# Reshaping a minibinder's interface with a CbbQ/NirQ/NorQ protein

The target was a CbbQ/NirQ/NorQ C-terminal domain-containing protein.

Target sequence: MLNEAFLERFPVTFEQEYPSTSIEQKILSKLCSDADFCKRLADWADIIRKTFYDGGIEEIISTRRLVHIVRAYNIFGDKAKAIQVCVNRFDDETKQAFLELYDKVDADFVMPVDETPTV

Starting minibinder sequence: EVILLNFEFRIEDDEDEDEYIIIVVTLAIKVNENGKAIVLIIFEDPDEDEDEEDYKFVLIEVDYEEISSIKKIVKFVKKILKKYYGKKKVELIN

In silico complex, binder last:
Amino acid sequence: MLNEAFLERFPVTFEQEYPSTSIEQKILSKLCSDADFCKRLADWADIIRKTFYDGGIEEIISTRRLVHIVRAYNIFGDKAKAIQVCVNRFDDETKQAFLELYDKVDADFVMPVDETPTV
Amino acid sequence: EVILLNFEFRIEDDEDEDEYIIIVVTLAIKVNENGKAIVLIIFEDPDEDEDEEDYKFVLIEVDYEEISSIKKIVKFVKKILKKYYGKKKVELIN
């Protein structure tokens, strides 16, 4: 039984690629009852996007990926694992940068050690 | 406990082996005490732009026996990839 992978996008304004932080927080909150996590994800995405546009990193994160992070969190109950599984497509430098930026918005976050096995 | 595994697969056109894509696969596995496991599979082409991403988020419950070894997990992932990419050759790289 497969989930609804087709709910991947939300409308945005013509002059912005991404919703405002408050709009994104509302989108995530419809899918996740942990209001603090939803706020922290929205703040995190904002910082990533600002850092990308300033040239500090070479990747950006979509609202759709944030939605998938909250879905993974709902299933597994583990913030670090939910974030890791959804950002693992990025190279090691970008993945580390994303995790370091998340650490800045979540004082309770424990940076994962490099324990994920690669076959 | 949640176990994370990473794989890379090459998906080749049946008629042109030079025409291929690389798919990055991440699995999150939680084994329940009832002999079942919840498996989250994310697979995507790392060369696609984030704002145009067409990646799949697959959530499935399986019997633990189907994913009780790396060999079985690779076989399971190949089956899923073939379902999404069709009759193309799917080959584990890493």
């Amino acid at each position: 039984m497969l989930n609804e992978a087709f709910l991947e996008r939300f409308p945005v304004t013509f002059e912005q690629e991404y919703p405002s932080t408050s709009i994104e927080q509302k989108i995530l909150s419809k899918l996740c009852s942990d209001a603090d996590f939803c706020k922290r994800l929205a703040d995190w995405a904002d910082i990533i996007r600002k850092t990308f546009y300033d040239g500090g990193i070479e990747e950006i994160i979509s609202t759709r990926r944030l939605v998938h992070i909250v879905r993974a969190y709902n299933i597994f109950g583990d913030k670090a694992k939910a974030i890791q599984v959804c950002v693992n497509r990025f190279d090691d430098e970008t993945k580390q940068a994303f995790l370091e930026l998340y650490d800045k918005v979540d004082a309770d976050f424990v940076m994962p050690v490099d324990e994920t096995p690669t076959v | 406990e949640v176990i994370l595994l990473n794989f890379e697969f090459r998906i080749e056109d049946d008629e042109d082996e030079d025409e291929y894509i690389i798919i990055v696969v991440t699995l999150a596995i939680k084994v329940n005490e009832n002999g079942k496991a919840i498996v989250l599979i994310i697979f995507e082409d790392p060369d696609e732009d984030e704002d145009e991403e067409d990646y799949k988020f697959v959530l499935i419950e399986v019997d633990y026996e189907e994913i009780s070894s790396i060999k079985k997990i690779v076989k399971f992932v190949k089956k899923i990839l073939k379902k999404y990419y069709g009759k193309k050759k799917v080959e584990l790289i890493n």

All structures and changes in binding described here were computed, not measured.

## Around the target's N88 and R89

The first mutant combined N6L and E48Y, and was predicted to associate with the target about as readily as the incumbent, the best design so far. On the binder's first strand, N6 had hydrogen-bonded to target N88, whereas leucine lay against target N88 and T116. In a binder loop, position 48 traded a backbone hydrogen bond to target R89 for contact with target F10. The whole pose also shifted, obscuring what either mutation contributed. The starting design was kept.

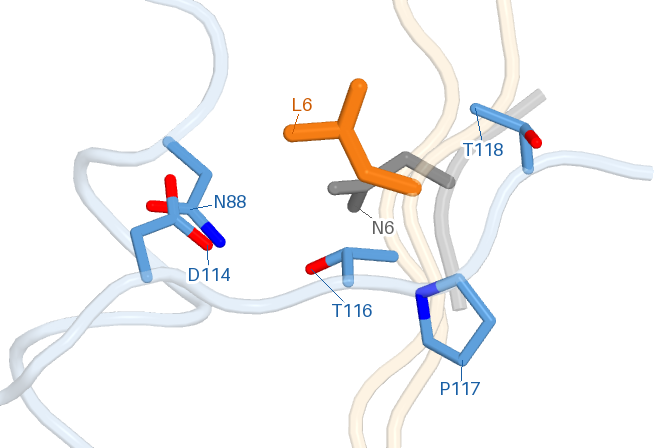
N6L near target N88 and T116, with the old side chain in gray, the new one in orange and target residues in blue. Only one of the repeated predictions is pictured each time, with dashes for its possible hydrogen bonds; a bond that most other predictions lack is treated as absent in the text.

N6Q, set against the incumbent, gave stronger predicted binding. Glutamine preserved the amide of asparagine on a longer side chain and hydrogen-bonded to the backbone of target N88. Binder L40 also gained contact with target A72, although binder T26 and E48 lost hydrogen bonds. The extra reach may have placed the amide more favorably. This mutant became the incumbent.

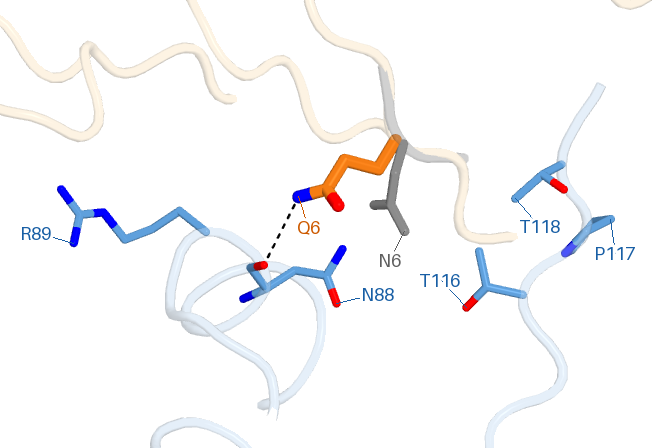
N6Q beside target N88, R89 and T116.

Modeling suggested that D45I greatly loosened binding. Binder D45, in a loop rich in acidic residues, had only grazed target R89, yet the mutant could not be placed reliably on the target. So faint a contact did not explain the loss; perhaps the branched, nonpolar isoleucine disturbed the loop's shape. D45 stayed.

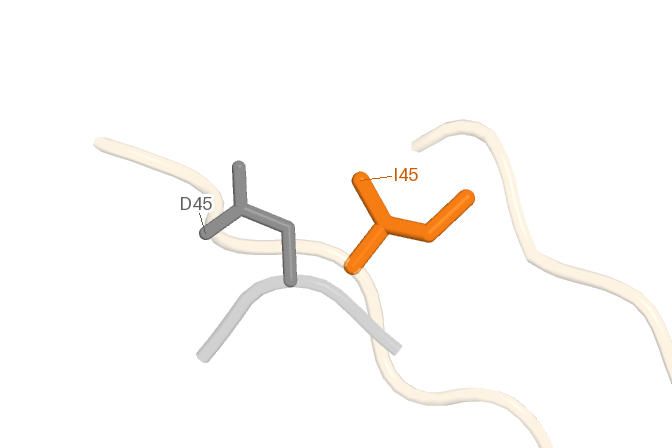
D45I, with the mutant laid onto the earlier design's pose.

In the E44D mutant, the binder's predicted hold on the target was weaker. From the third strand, binder E44 had formed salt bridges with target R65 and R89. Aspartate, equally charged but one carbon shorter, held on to R89 alone, and binder Q6 lost its hydrogen bond to the target N88 backbone. Falling short of target R65 was a plausible cause, and the mutation was dropped.

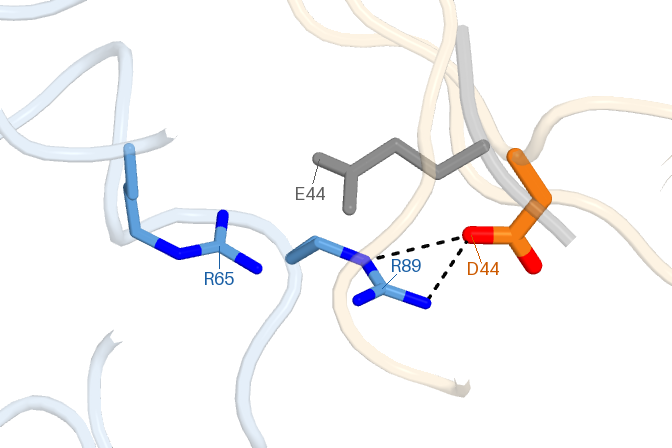
E44D with target R65 and R89.

## The acidic loop and the binder's N-terminal end

Computed affinity following V2I and Y55T turned out about the same. Near the binder's N-terminus, isoleucine kept valine's contacts with target F76 and K81 and added D78, but the backbone hydrogen bond to K81 disappeared. In the loop, binder Y55 had rested on target R65 and H68, hydrogen-bonding to H68 and, through the backbone, to R64. The smaller threonine retained only the packing against target H68. Gains and losses may have offset each other, and the incumbent stood.

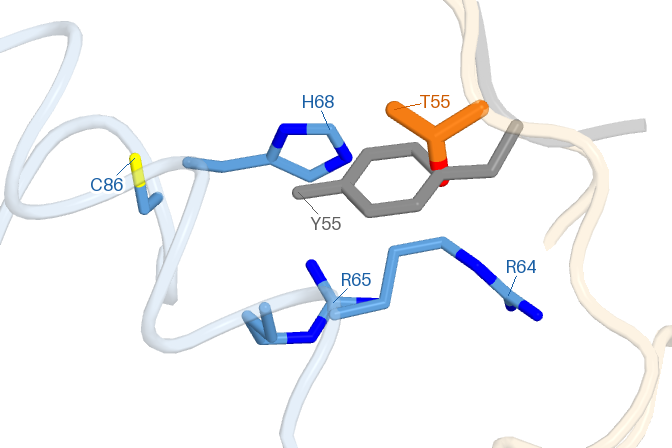
Y55T among target R64, R65 and H68.

The pair E48S and V74K amounted to a predicted setback. Binder E48 had brushed target R89, while serine made no lasting contact; position 74, in the binder's second helix, made none with either side chain. Nearby, however, binder E50 lost its packing against target I60 and I61 and its hydrogen bond to the target S62 backbone. That suggested an indirect effect on the loop, traceable to neither mutation alone. Both were discarded.

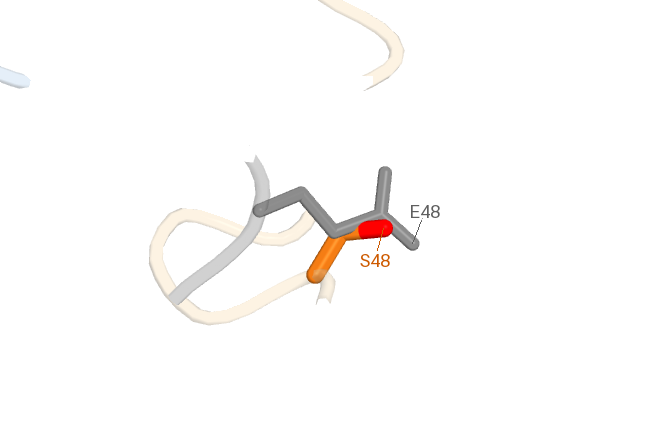
E48S, with no target residue close enough to draw.

The E52D mutant was expected to associate about as readily as the incumbent. Both glutamate and aspartate at this binder loop position only skimmed target R64, so shortening the side chain while keeping its charge apparently put little at stake. E52 was retained.

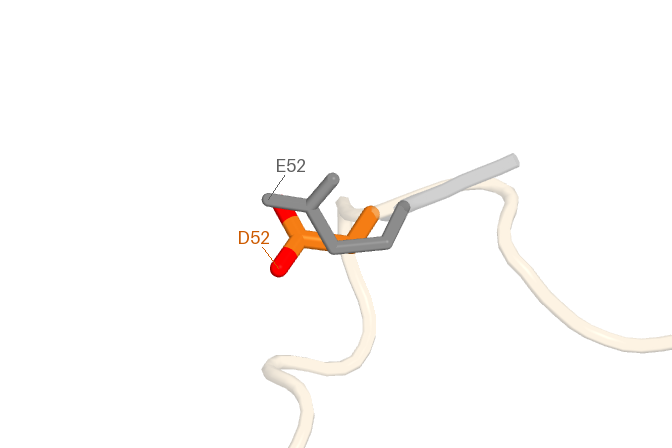
E52D, with no target residue near enough to appear.

L5Y with Y55T, compared with the incumbent, gave stronger predicted binding. Binder L5, on the first strand, had lacked a steady partner, but tyrosine reached target P117. Binder T55 again kept only its packing against target H68, giving up the hydrogen bonds of Y55. Aromatic rings often stack well on proline, making the new contact an attractive explanation, although L5Y was never tested alone. Both mutations joined N6Q in the incumbent.

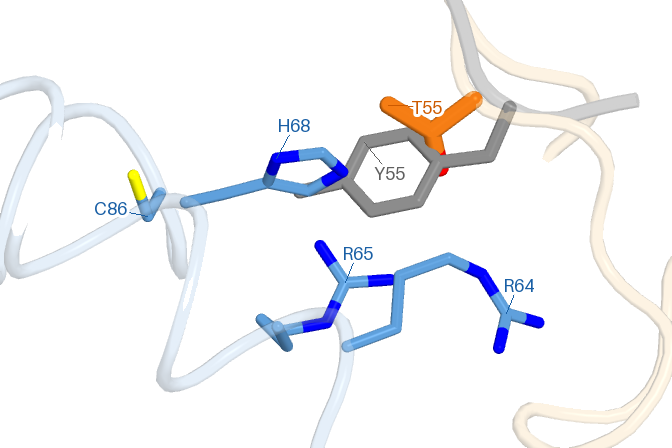
Y55T alongside target R64, R65, H68 and C86.

The modeled complex suggested that E48S and V74K, applied to this new incumbent, left binding essentially unchanged. Binder S48 made a backbone hydrogen bond to target R89, which E48 had only grazed, while position 74 lost a faint contact with target V119. Binder E53 lost its backbone hydrogen bond to target R64, but this time binder E50 kept its contacts, possibly explaining why the same pair was now tolerated. Neither mutation was adopted.

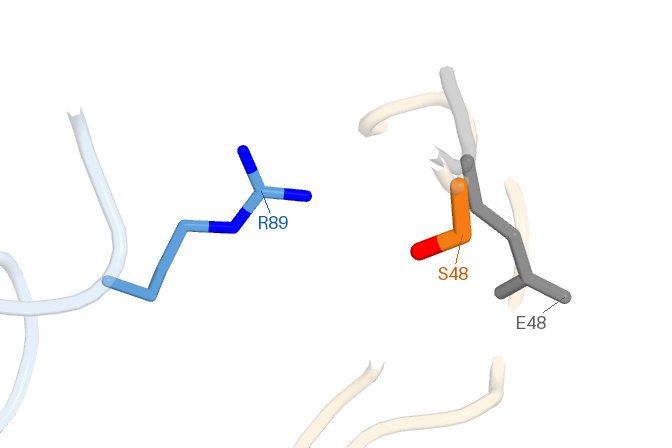
E48S next to target R89.

## The sheet facing the target's F76, V85 and R89

With L4S and A28I, the binder's predicted hold was far weaker. On the first strand, binder L4 had lain against target K81, Q84 and V85; on the second, binder A28 had fitted against target F76 and V85. No dependable pose emerged for the mutant. Serine may have removed needed nonpolar surface, isoleucine may have crowded a space suited to a methyl group, or both. The pair was rejected.

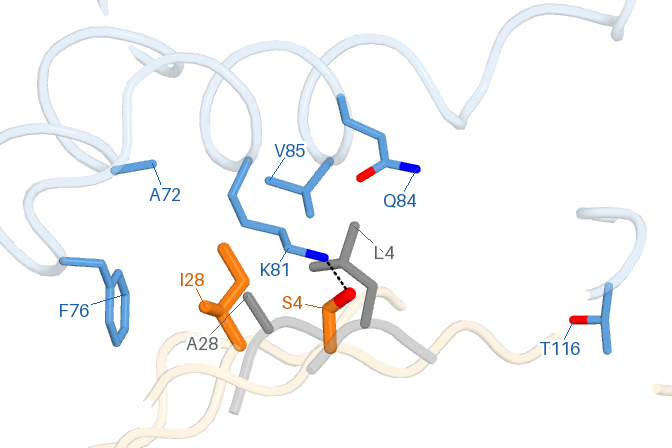
L4S and A28I with target F76, K81, Q84 and V85.

Predicted affinity following V2I and I42L turned out higher. Binder I2 again touched target F76, D78 and K81, and now also preserved the backbone hydrogen bond to K81. On the third strand, binder I42 had contacted target V85 and C86, whereas leucine met only C86. Elsewhere, binder Q6 gained a hydrogen bond to target N88, and binder L4 slipped away from target K81. These changes in nonpolar shape may have seated the sheet better, though their effects could not be separated. Both were carried forward.

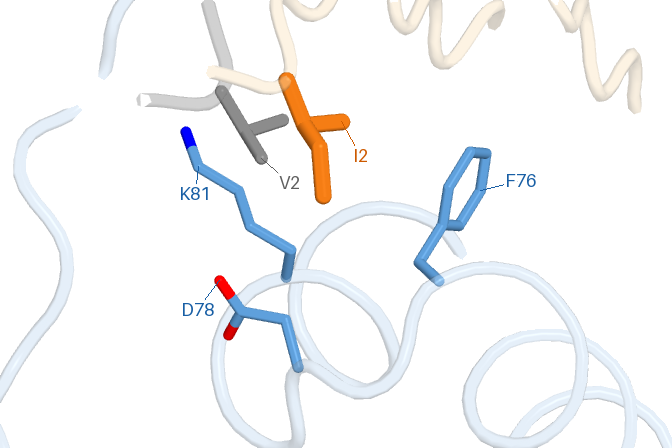
V2I beside target F76, D78 and K81.

Taken together, V24I and E44D were predicted to be a neutral change. Binder position 24, on the second strand, leaned on target R89 with either side chain. Unlike in the earlier E44D mutant, aspartate kept the salt bridges to both target R65 and R89. This suggested that engaging both arginines mattered more than which acid did it. The incumbent remained as it was.

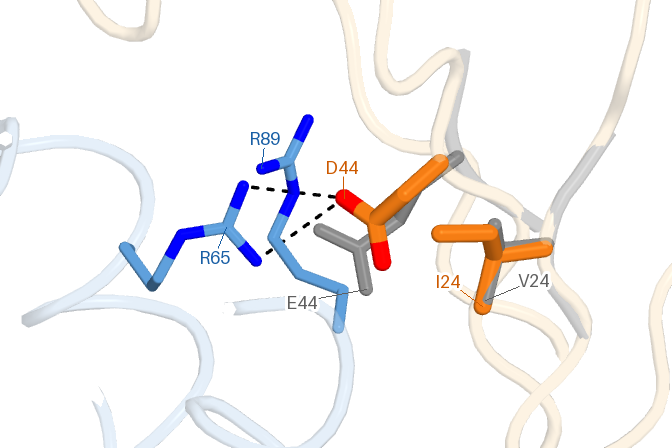
E44D and V24I near target R65 and R89.

## The acidic loop and the neighboring strands

The E50D mutant was predicted to associate less readily than the incumbent. Binder E50 had nestled against target I60, I61 and S62, hydrogen-bonded to the side chain and backbone of S62, and formed salt bridges with target R65 and R89. Aspartate managed only a glancing contact with S62, and binder D51 lost its hydrogen bond to target Y18. With charge unchanged, this loop position apparently depended on glutamate's length. E50 was kept.

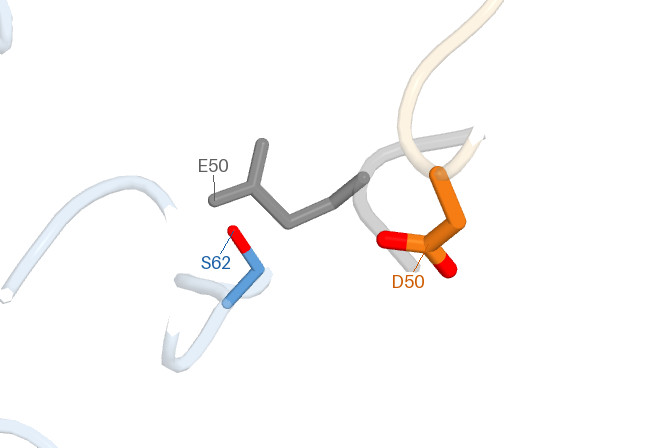
E50D by target S62, with the earlier binder laid onto the mutant's pose.

F57N, relative to the incumbent, gave far weaker computed binding. From the fourth strand, binder F57 had spread across target H68, R71 and I75. Asparagine replaced that packing with a hydrogen bond to H68, while binder Q6 lost its bond to target N88. A small polar group seemed a poor substitute for a broad ring against this target helix, and F57 stayed.

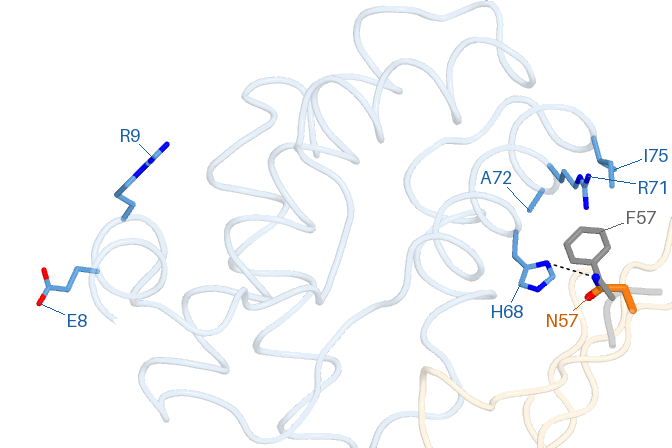
F57N facing target H68, R71, A72 and I75.

Modeling suggested that K30I with E53D loosened binding sharply. Binder K30, on the second strand, had lain against target F76. In the loop, binder E53 had made salt bridges with target R65 and R89 and a backbone hydrogen bond to target R64. The mutant's placement was too uncertain to read new contacts. A shorter acid might have missed the arginines, or branched isoleucine might have suited target F76 less than flexible lysine did. Neither mutation was kept.

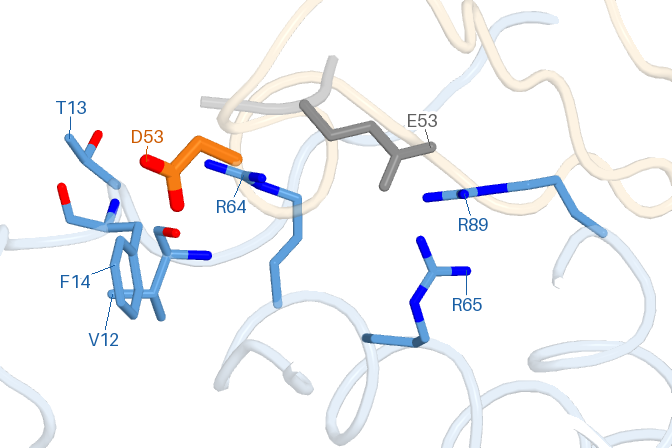
E53D near target R64, R65 and R89, with the mutant laid onto the earlier design's pose.

In the mutant carrying L40W and V62Y, the binder's expected hold was far weaker. Binder L40, on the third strand, had sat against target A72 and F76, while binder V62, on the fourth, had no stable target contact. No trustworthy complex was obtained. Tryptophan was plausibly too bulky for the space between sheet and target, but tyrosine could also have disturbed the binder's own fold. Both were set aside.

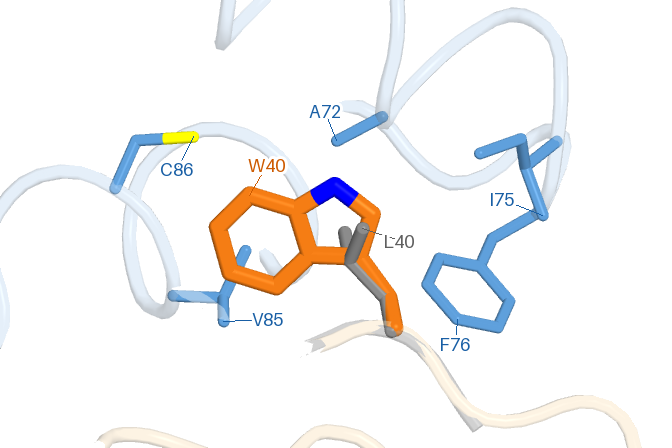
L40W among target A72, I75, F76 and V85, with the mutant laid onto the earlier design's pose.

Computed affinity following T26N and F57M turned out lower. On the second strand, binder T26 had touched target V85 and N88; asparagine, lacking threonine's methyl group, kept only N88. Binder M57 still met target H68 and R71 but no longer reached I75, and binder V24 lost contact with target R89. Each mutation gave up a nonpolar partner, so either could have contributed. The incumbent was retained.

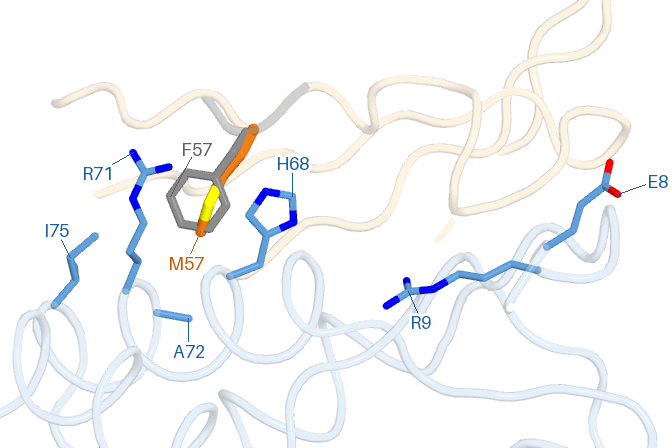
F57M opposite target H68, R71, A72 and I75.

## The interface as a whole

The best design carried V2I, L5Y, N6Q, I42L and Y55T, and was predicted to bind far better than the starting minibinder.

Final sequence: EIILYQFEFRIEDDEDEDEYIIIVVTLAIKVNENGKAIVLILFEDPDEDEDEEDTKFVLIEVDYEEISSIKKIVKFVKKILKKYYGKKKVELIN

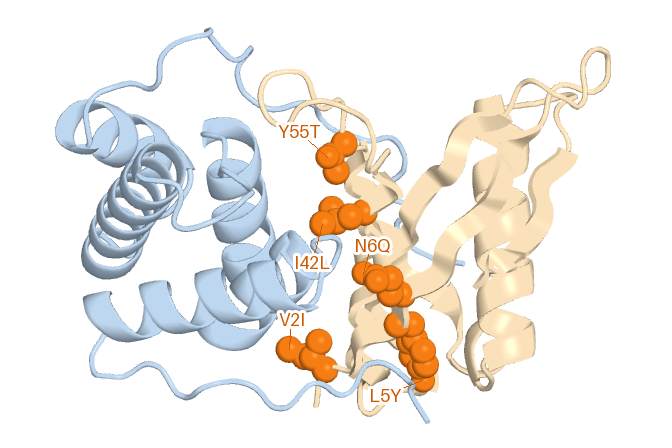
The final complex, with the target in pale blue, the binder in pale orange and side chains that differ from the start as orange spheres.

The predictions favored a closely fitted, largely nonpolar sheet against the target's helices. Binder L4, T26, A28 and L40 covered the patch around target A72, F76 and V85, while an aromatic ring at binder position 57 spanned target H68, R71 and I75. At binder position 6, glutamine's longer amide suited target N88. Binder Y5, against target P117, and binder I2, beside target F76, were favored as part of pairs, with T55 and L42 respectively.

Opposite target R65 and R89, the predictions favored acids able to reach both arginines, at binder positions 44, 50 and 53. Glutamate was preferred at 50, where it also engaged target S62, and was the more dependable choice at 44. The predictions argued against shortening binder E50, putting isoleucine in place of D45, or trading F57 for a small polar residue. With less certainty, because those mutations came in pairs, they also discouraged shrinking binder L4 or E53, replacing T26 or K30, and adding bulk at A28 or L40.